# Fitting a minibinder to the UPF0235 protein GX616_19675

This site on the UPF0235 protein GX616_19675, from Planctomycetota, posed a mixed chemical problem. Loop prolines and strand valines offered nonpolar surface, but among them lay lysines, serines and backbone groups that need water or a polar partner. A binder had to cover the former without stranding the latter.

Target sequence: MIQLSQQGDDVLLPVKVVPKSSRDKIVGELDGALKITVAAAPEKGAANDAVCKLLAKALGLRASQVTVETGHGSPRKTIRISGVSLDTVCGGLPIGKT

Starting minibinder, 94 residues: MSKEEFRRRVIEYIREWLELAYEELGEEAGISVEDVEDVKRDVEKALVEIVEEYEKRGDYGNLEDVQNELVPKVFDRLQEYIKERKRRKEEENQ

Folding the sequences together gives this model.
Amino acid sequence: MIQLSQQGDDVLLPVKVVPKSSRDKIVGELDGALKITVAAAPEKGAANDAVCKLLAKALGLRASQVTVETGHGSPRKTIRISGVSLDTVCGGLPIGKT
Amino acid sequence: MSKEEFRRRVIEYIREWLELAYEELGEEAGISVEDVEDVKRDVEKALVEIVEEYEKRGDYGNLEDVQNELVPKVFDRLQEYIKERKRRKEEENQ
């Protein structure tokens, strides 16, 4: 079960990132977070940009609506997705409502 | 903070990055669970060596420097070991 939360007009999404994968992919749920792979190197910035771009594309959002809230230097990050509801995020990702 | 405590925290930080990577990247490469366990062992050994070499330089940078320099090196070794195991599996299938 992914621990999504609504904060005003934003959704906070916990993710766990695996860098240097063969492709950028939303894998599924892992221990309350969304597991994501990116081809980008694990250095700060590159993996973060790739994660946000992947999520924006999956949700049909503009790049500016998806940012890293916490964990910029960690594989365990909280992503802020602005201007959306929990229902929109849950419906747009391979995570079911749990 | 002592040198030993700093070293321990650096290794733990790099292990956080590796924790999710072994099974995911192993599955991606199509290597067996037993090969993944061997890769974990090899990477842990390489991790210690890489951190020891970093310490010898007298570089006691913050975790940001560790993230930008050491984590990529460890991931390069991880992929190296995965490719080696994949190559061995291919030879066994001939």

A script chose the replacements, making each mutant from the best design so far. All structures and binding effects here were computed, and only experiments could confirm them.

## W17L, E28H and Q67D

In binder helix 1, W17 lay against target P19, P42, S74 and P75, and E28 hydrogen-bonded to target S22. In helix 3, Q67 bonded to the target's P42 backbone. The modelled interaction became much weaker, with no reliable placement of the binder. Leucine probably could not cover the prolines as tryptophan had, though all three replacements may have contributed.

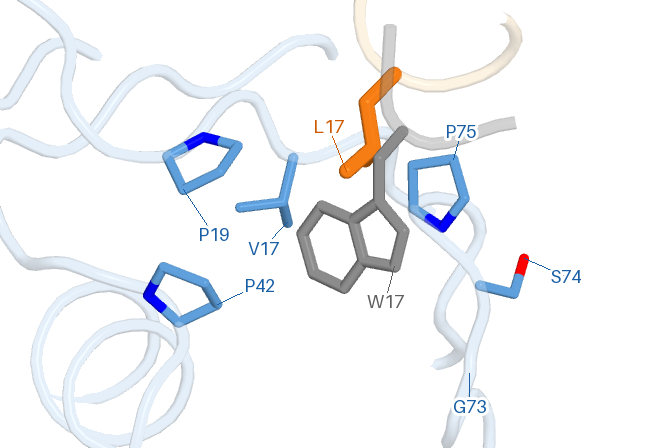
W17L near target P19, P42 and P75, with the old side chain gray, the new one orange and target residues blue. Each close-up shows one of several predicted models, with close polar atoms joined by dashes; the discussion ignores those that don't recur across predictions.

## L20A, L25A and F75L

Binder L20 touched target K16, L25 met target V18 and S21, and F75 rested on target P19 and K20. Shrinking all three brought a large predicted loss and left the binding geometry uncertain. Reduced nonpolar contact along both helices was a plausible cause.

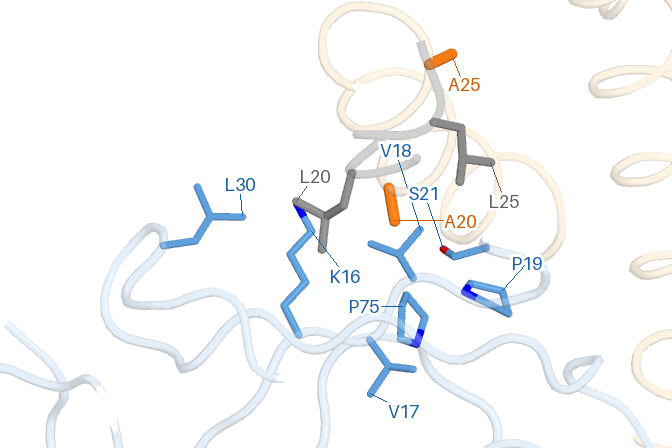
L20A and L25A beside target K16, V18 and S21.

## W17Q, V71T and F75Y

Between them, binder W17, V71 and F75 covered target P19, P42 and P75. This mutant was expected to reduce affinity sharply. No dependable complex emerged, perhaps because each replacement offered a polar group to proline rings that cannot hydrogen-bond with it.

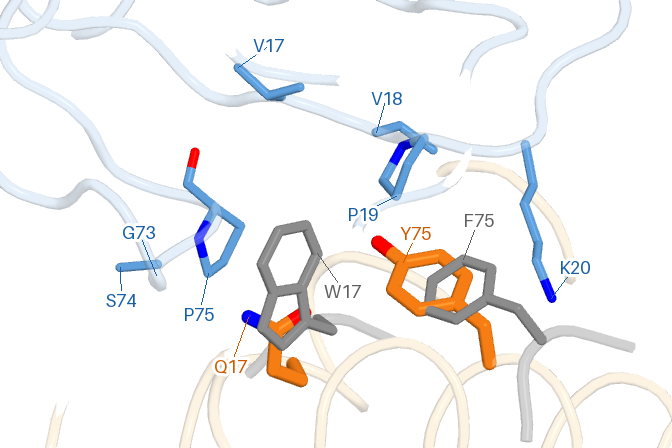
W17Q and F75Y around target P19, K20 and P75.

## A21L, L25F and E28D

Along binder helix 1, A21 grazed target V18, L25 touched target V18 and S21, and E28 reached target S21 and S22. Predicted affinity fell steeply, and the binder's position was unresolved. The larger side chains may have crowded the strand, while aspartate may have fallen short of the serines.

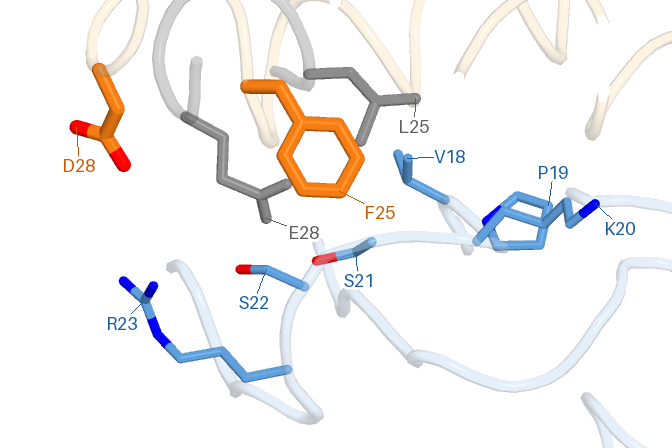
E28D and L25F, overlaid on the earlier design's pose, near target V18, S21 and S22.

## Y13L, E19S and E24Y

Binder Y13 hydrogen-bonded to the target's G73 backbone, while E19 and E24 formed salt bridges with target R76 and K35, respectively. The result was a large predicted loss. L13 and S19 made no lasting contact, and Y24 leaned on target V27 and K35, which apparently did not repay the lost polar interactions.

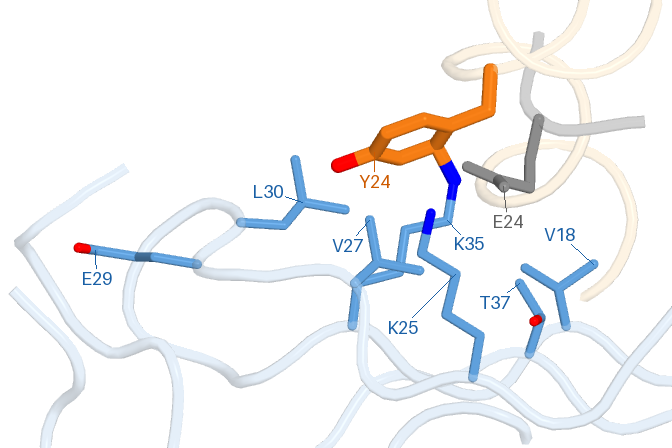
E24Y among target V18, V27, K35 and T37.

## Y13Q, L25V and E28Y

Binder Y13 bonded to target G73, while L25 and E28 met the target at V18, S21 and S22. The modelled interaction weakened greatly. Without a trustworthy structure the cause stayed open, though valine has less reach than leucine, and tyrosine cannot reproduce a carboxylate's hydrogen bonds.

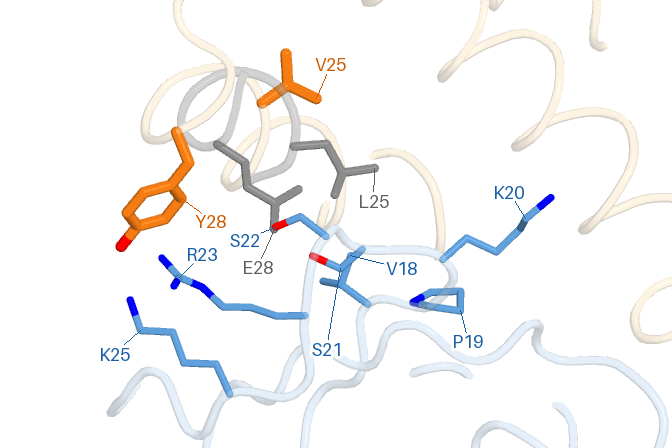
E28Y and L25V beside target V18, S21 and S22.

## L20V, E24Q and Q67V

Binder L20 contacted target K16, E24 paired with target K35, and Q67 bonded to the target's P42 backbone. These replacements were expected to reduce affinity severely, and no clear binding mode remained. Valine's poor fit in helices may have compounded the loss of charge and hydrogen bonding.

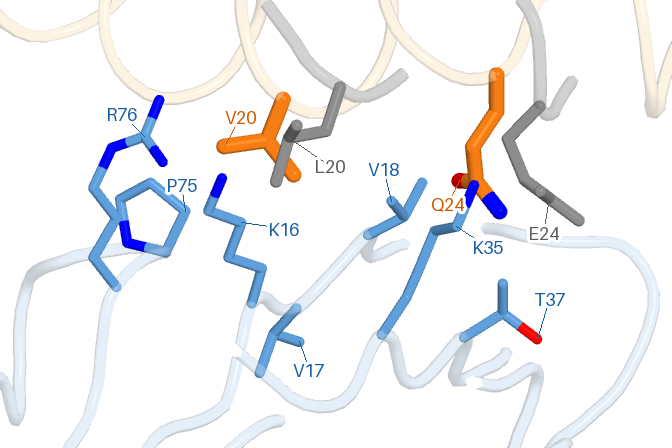
L20V and E24Q near target K16, K35 and T37.

## L20W, G26A and Q79E

Binder L20 sat against target K16, G26 had no consistent partner, and Q79 hydrogen-bonded to the target's K20 backbone. The modelled interaction got weaker. W20 spread across target K16, L30, D31 and K35, A26 stayed unengaged, and E79 formed a salt bridge with target K20. Losing the backbone bond may have outweighed these additions, since glutamate cannot normally donate a hydrogen bond.

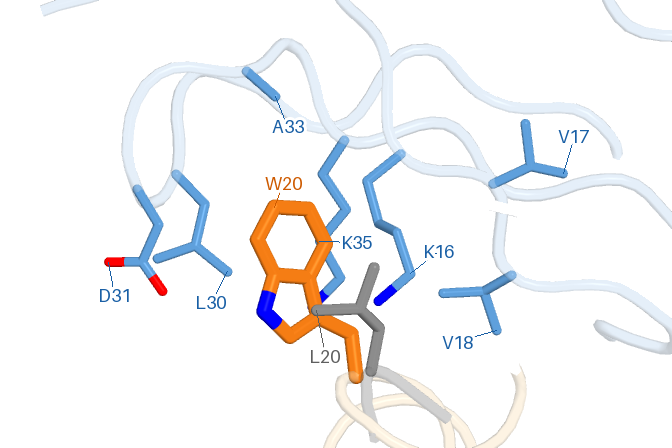
L20W among target K16, L30, D31 and K35.

## Y13N, A21S and Q79H

Binder Y13 and Q79 bonded to the target backbone at G73 and K20, respectively, and A21 brushed target V18. This mutant was expected to enhance affinity and became the best design so far, carrying all three replacements forward.

N13 and H79 preserved both backbone bonds, H79 also lay against target K20, and binder S21 only skimmed target V18 and P19. Binder W17 gained a bond to the target's G73 backbone, while E19 lost its salt bridge and F75 its contact with target K20. A better fit to the loops may explain the gain, but no single replacement could be credited.

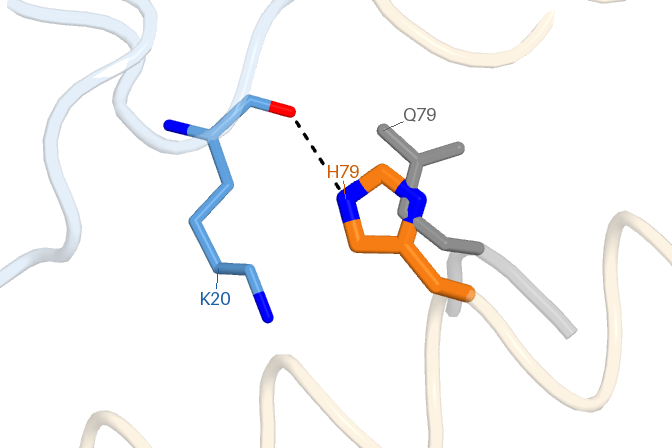
Q79H next to target K20.

## E16D, L25T and P72Y

Binder E16 touched target P75, L25 covered target V18 and S21, and P72 met target P42 and E43. A large predicted loss followed. D16 added a salt bridge to target R76, but T25 disengaged, Y72 shifted to target A41, and binder E28 lost hold of target S21. Loosening around that serine may have cost more than the new charge pair returned.

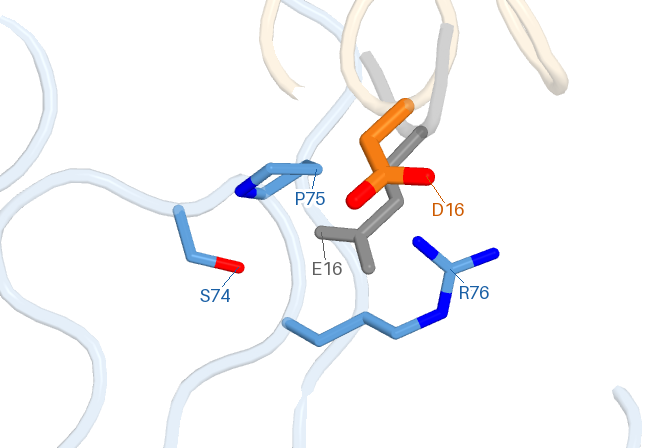
E16D beside target S74, P75 and R76.

## E28P, D76M and H79N

Binder E28 hydrogen-bonded to target S21 and S22, while D76 and H79 held target K20 by its charge and backbone. Computed affinity dropped heavily, with no convincing docked arrangement. Proline lacks a polar side chain and methionine lacks a charge, so both attachments to this loop probably suffered.

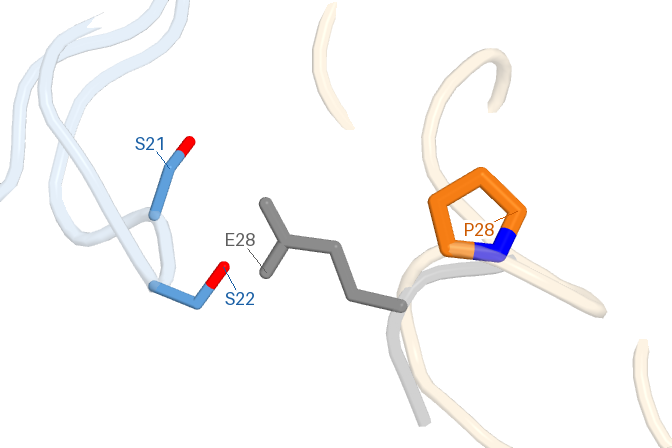
E28P near target S21 and S22.

## E24Q, E28H and H79N

Binder E24 paired with target K35, E28 with the target's loop serines, and H79 with target K20. The modelled interaction was far weaker, and the new contacts could not be assigned. All three positions stayed polar, suggesting that reach, shape or charge mattered beyond polarity alone.

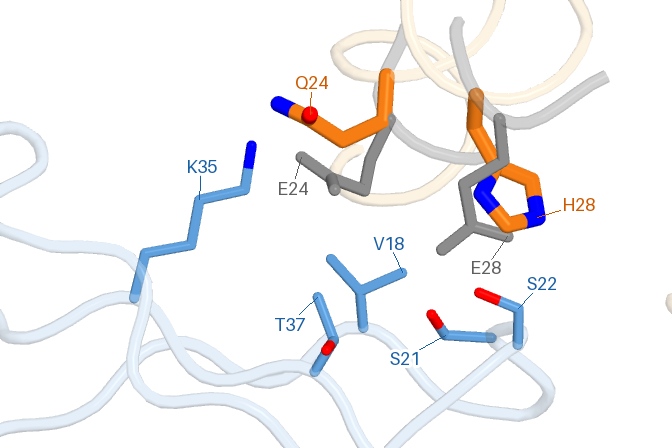
E24Q and E28H, superimposed on the earlier design's pose, near target S21, S22 and K35.

## S21Q, F75Y and D76T

Binder S21 lightly touched target V18 and P19, F75 covered target P19 and P42, and D76 paired with target K20. The mutant was expected to reduce affinity greatly and had no well-defined orientation. Crowding by glutamine, a hydroxyl near the prolines and the missing charge were all possible causes.

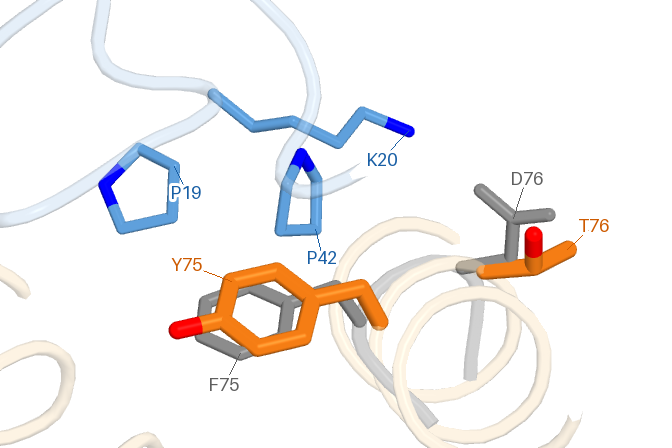
F75Y and D76T around target P19, K20 and P42.

## N13E, E28I and N68E

Binder N13 bonded to the target's G73 backbone, E28 engaged target S21 and S22, and N68 grazed target E43 and K44. The predicted loss was large, and the complex could not be modelled reliably. Removing a hydrogen-bond donor at position 13 and an acceptor at 28 may have released both ends of the helix 1 contact.

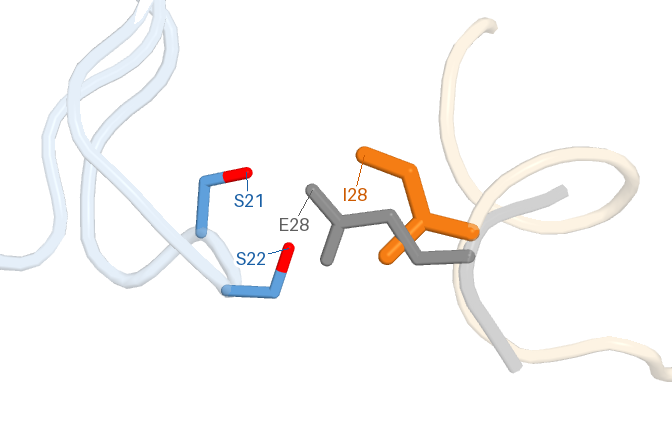
E28I beside target S21 and S22.

## E24L, N68F and V71H

Binder E24 contacted target V18, K35 and T37, N68 skimmed target E43 and K44, and V71 rested on target P42. Modelled binding became much weaker, leaving no credible placement. Leucine offered the lysine no polar partner, and histidine may have fitted poorly against the proline.

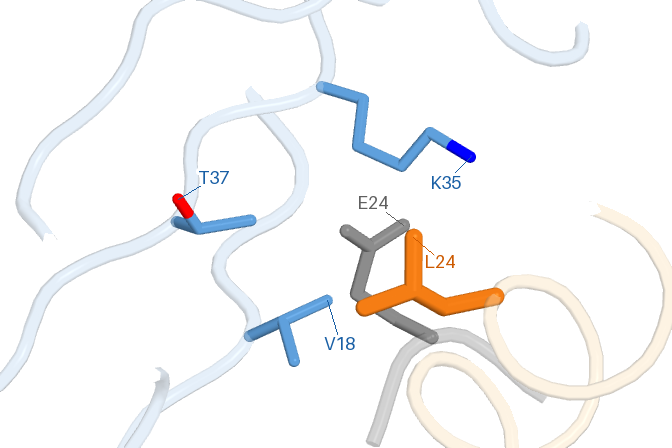
E24L near target V18, K35 and T37.

## E24T, N68S and P72V

Binder E24 formed a salt bridge with target K35, N68 brushed target E43 and K44, and P72 touched target P42 and E43. The modelled interaction got stronger, and all three replacements were kept.

T24 hydrogen-bonded to target K35 and still touched target V18, S68 remained peripheral, and V72 lay on target P42. Binder E64 gained a salt bridge with target K44, while E28 lost its packing against target S22. Removing proline may have regularized helix 3, although that effect was not isolated.

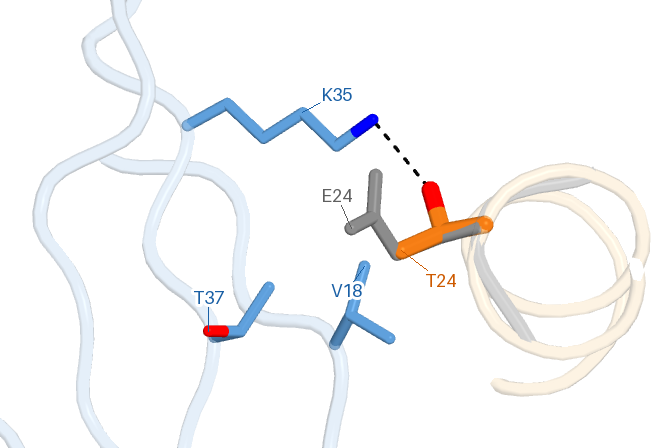
E24T beside target V18, K35 and T37.

## The design with Y13N, A21S, E24T, N68S, P72V and Q79H

That mutant was the best overall, with a large predicted gain over the start.

Final sequence: MSKEEFRRRVIENIREWLELSYETLGEEAGISVEDVEDVKRDVEKALVEIVEEYEKRGDYGNLEDVQSELVVKVFDRLHEYIKERKRRKEEENQ

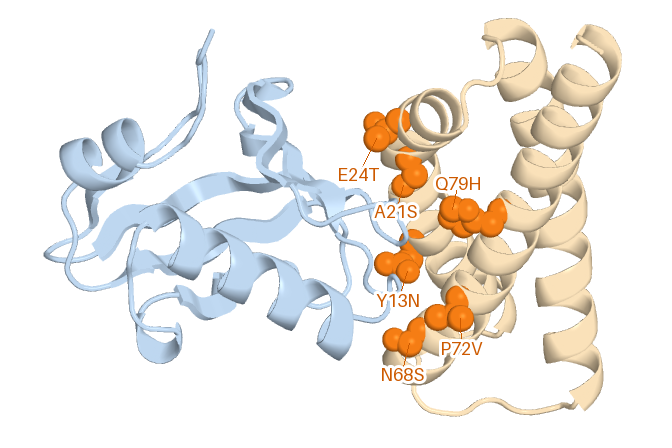
The final complex, with the target pale blue, the binder pale orange and side chains that differ from the start as orange spheres.

## What this target wants from a binder

The predictions favored a nonpolar center, with binder W17, V71, V72 and F75 covering target P19, P42 and P75, and binder L20 and L25 lying on target K16 and V18. Around it they favored well-placed polar groups: N13 and H79 for the target's G73 and K20 backbone, T24 for target K35, E28 for target S21 and S22, and acidic D76 and E64 for target K20 and K44.

They disfavored mutants that shrank the central aromatics or made them more polar, or that replaced binder L20, L25, E28 or D76. Salt bridges alone were a poor guide, since both improved mutants gave one up and two weakened mutants gained one. Because every replacement came with others, these preferences remained inferences, but together they favored keeping the prolines covered and the loop backbone hydrogen-bonded over adding bulk or charge pairs.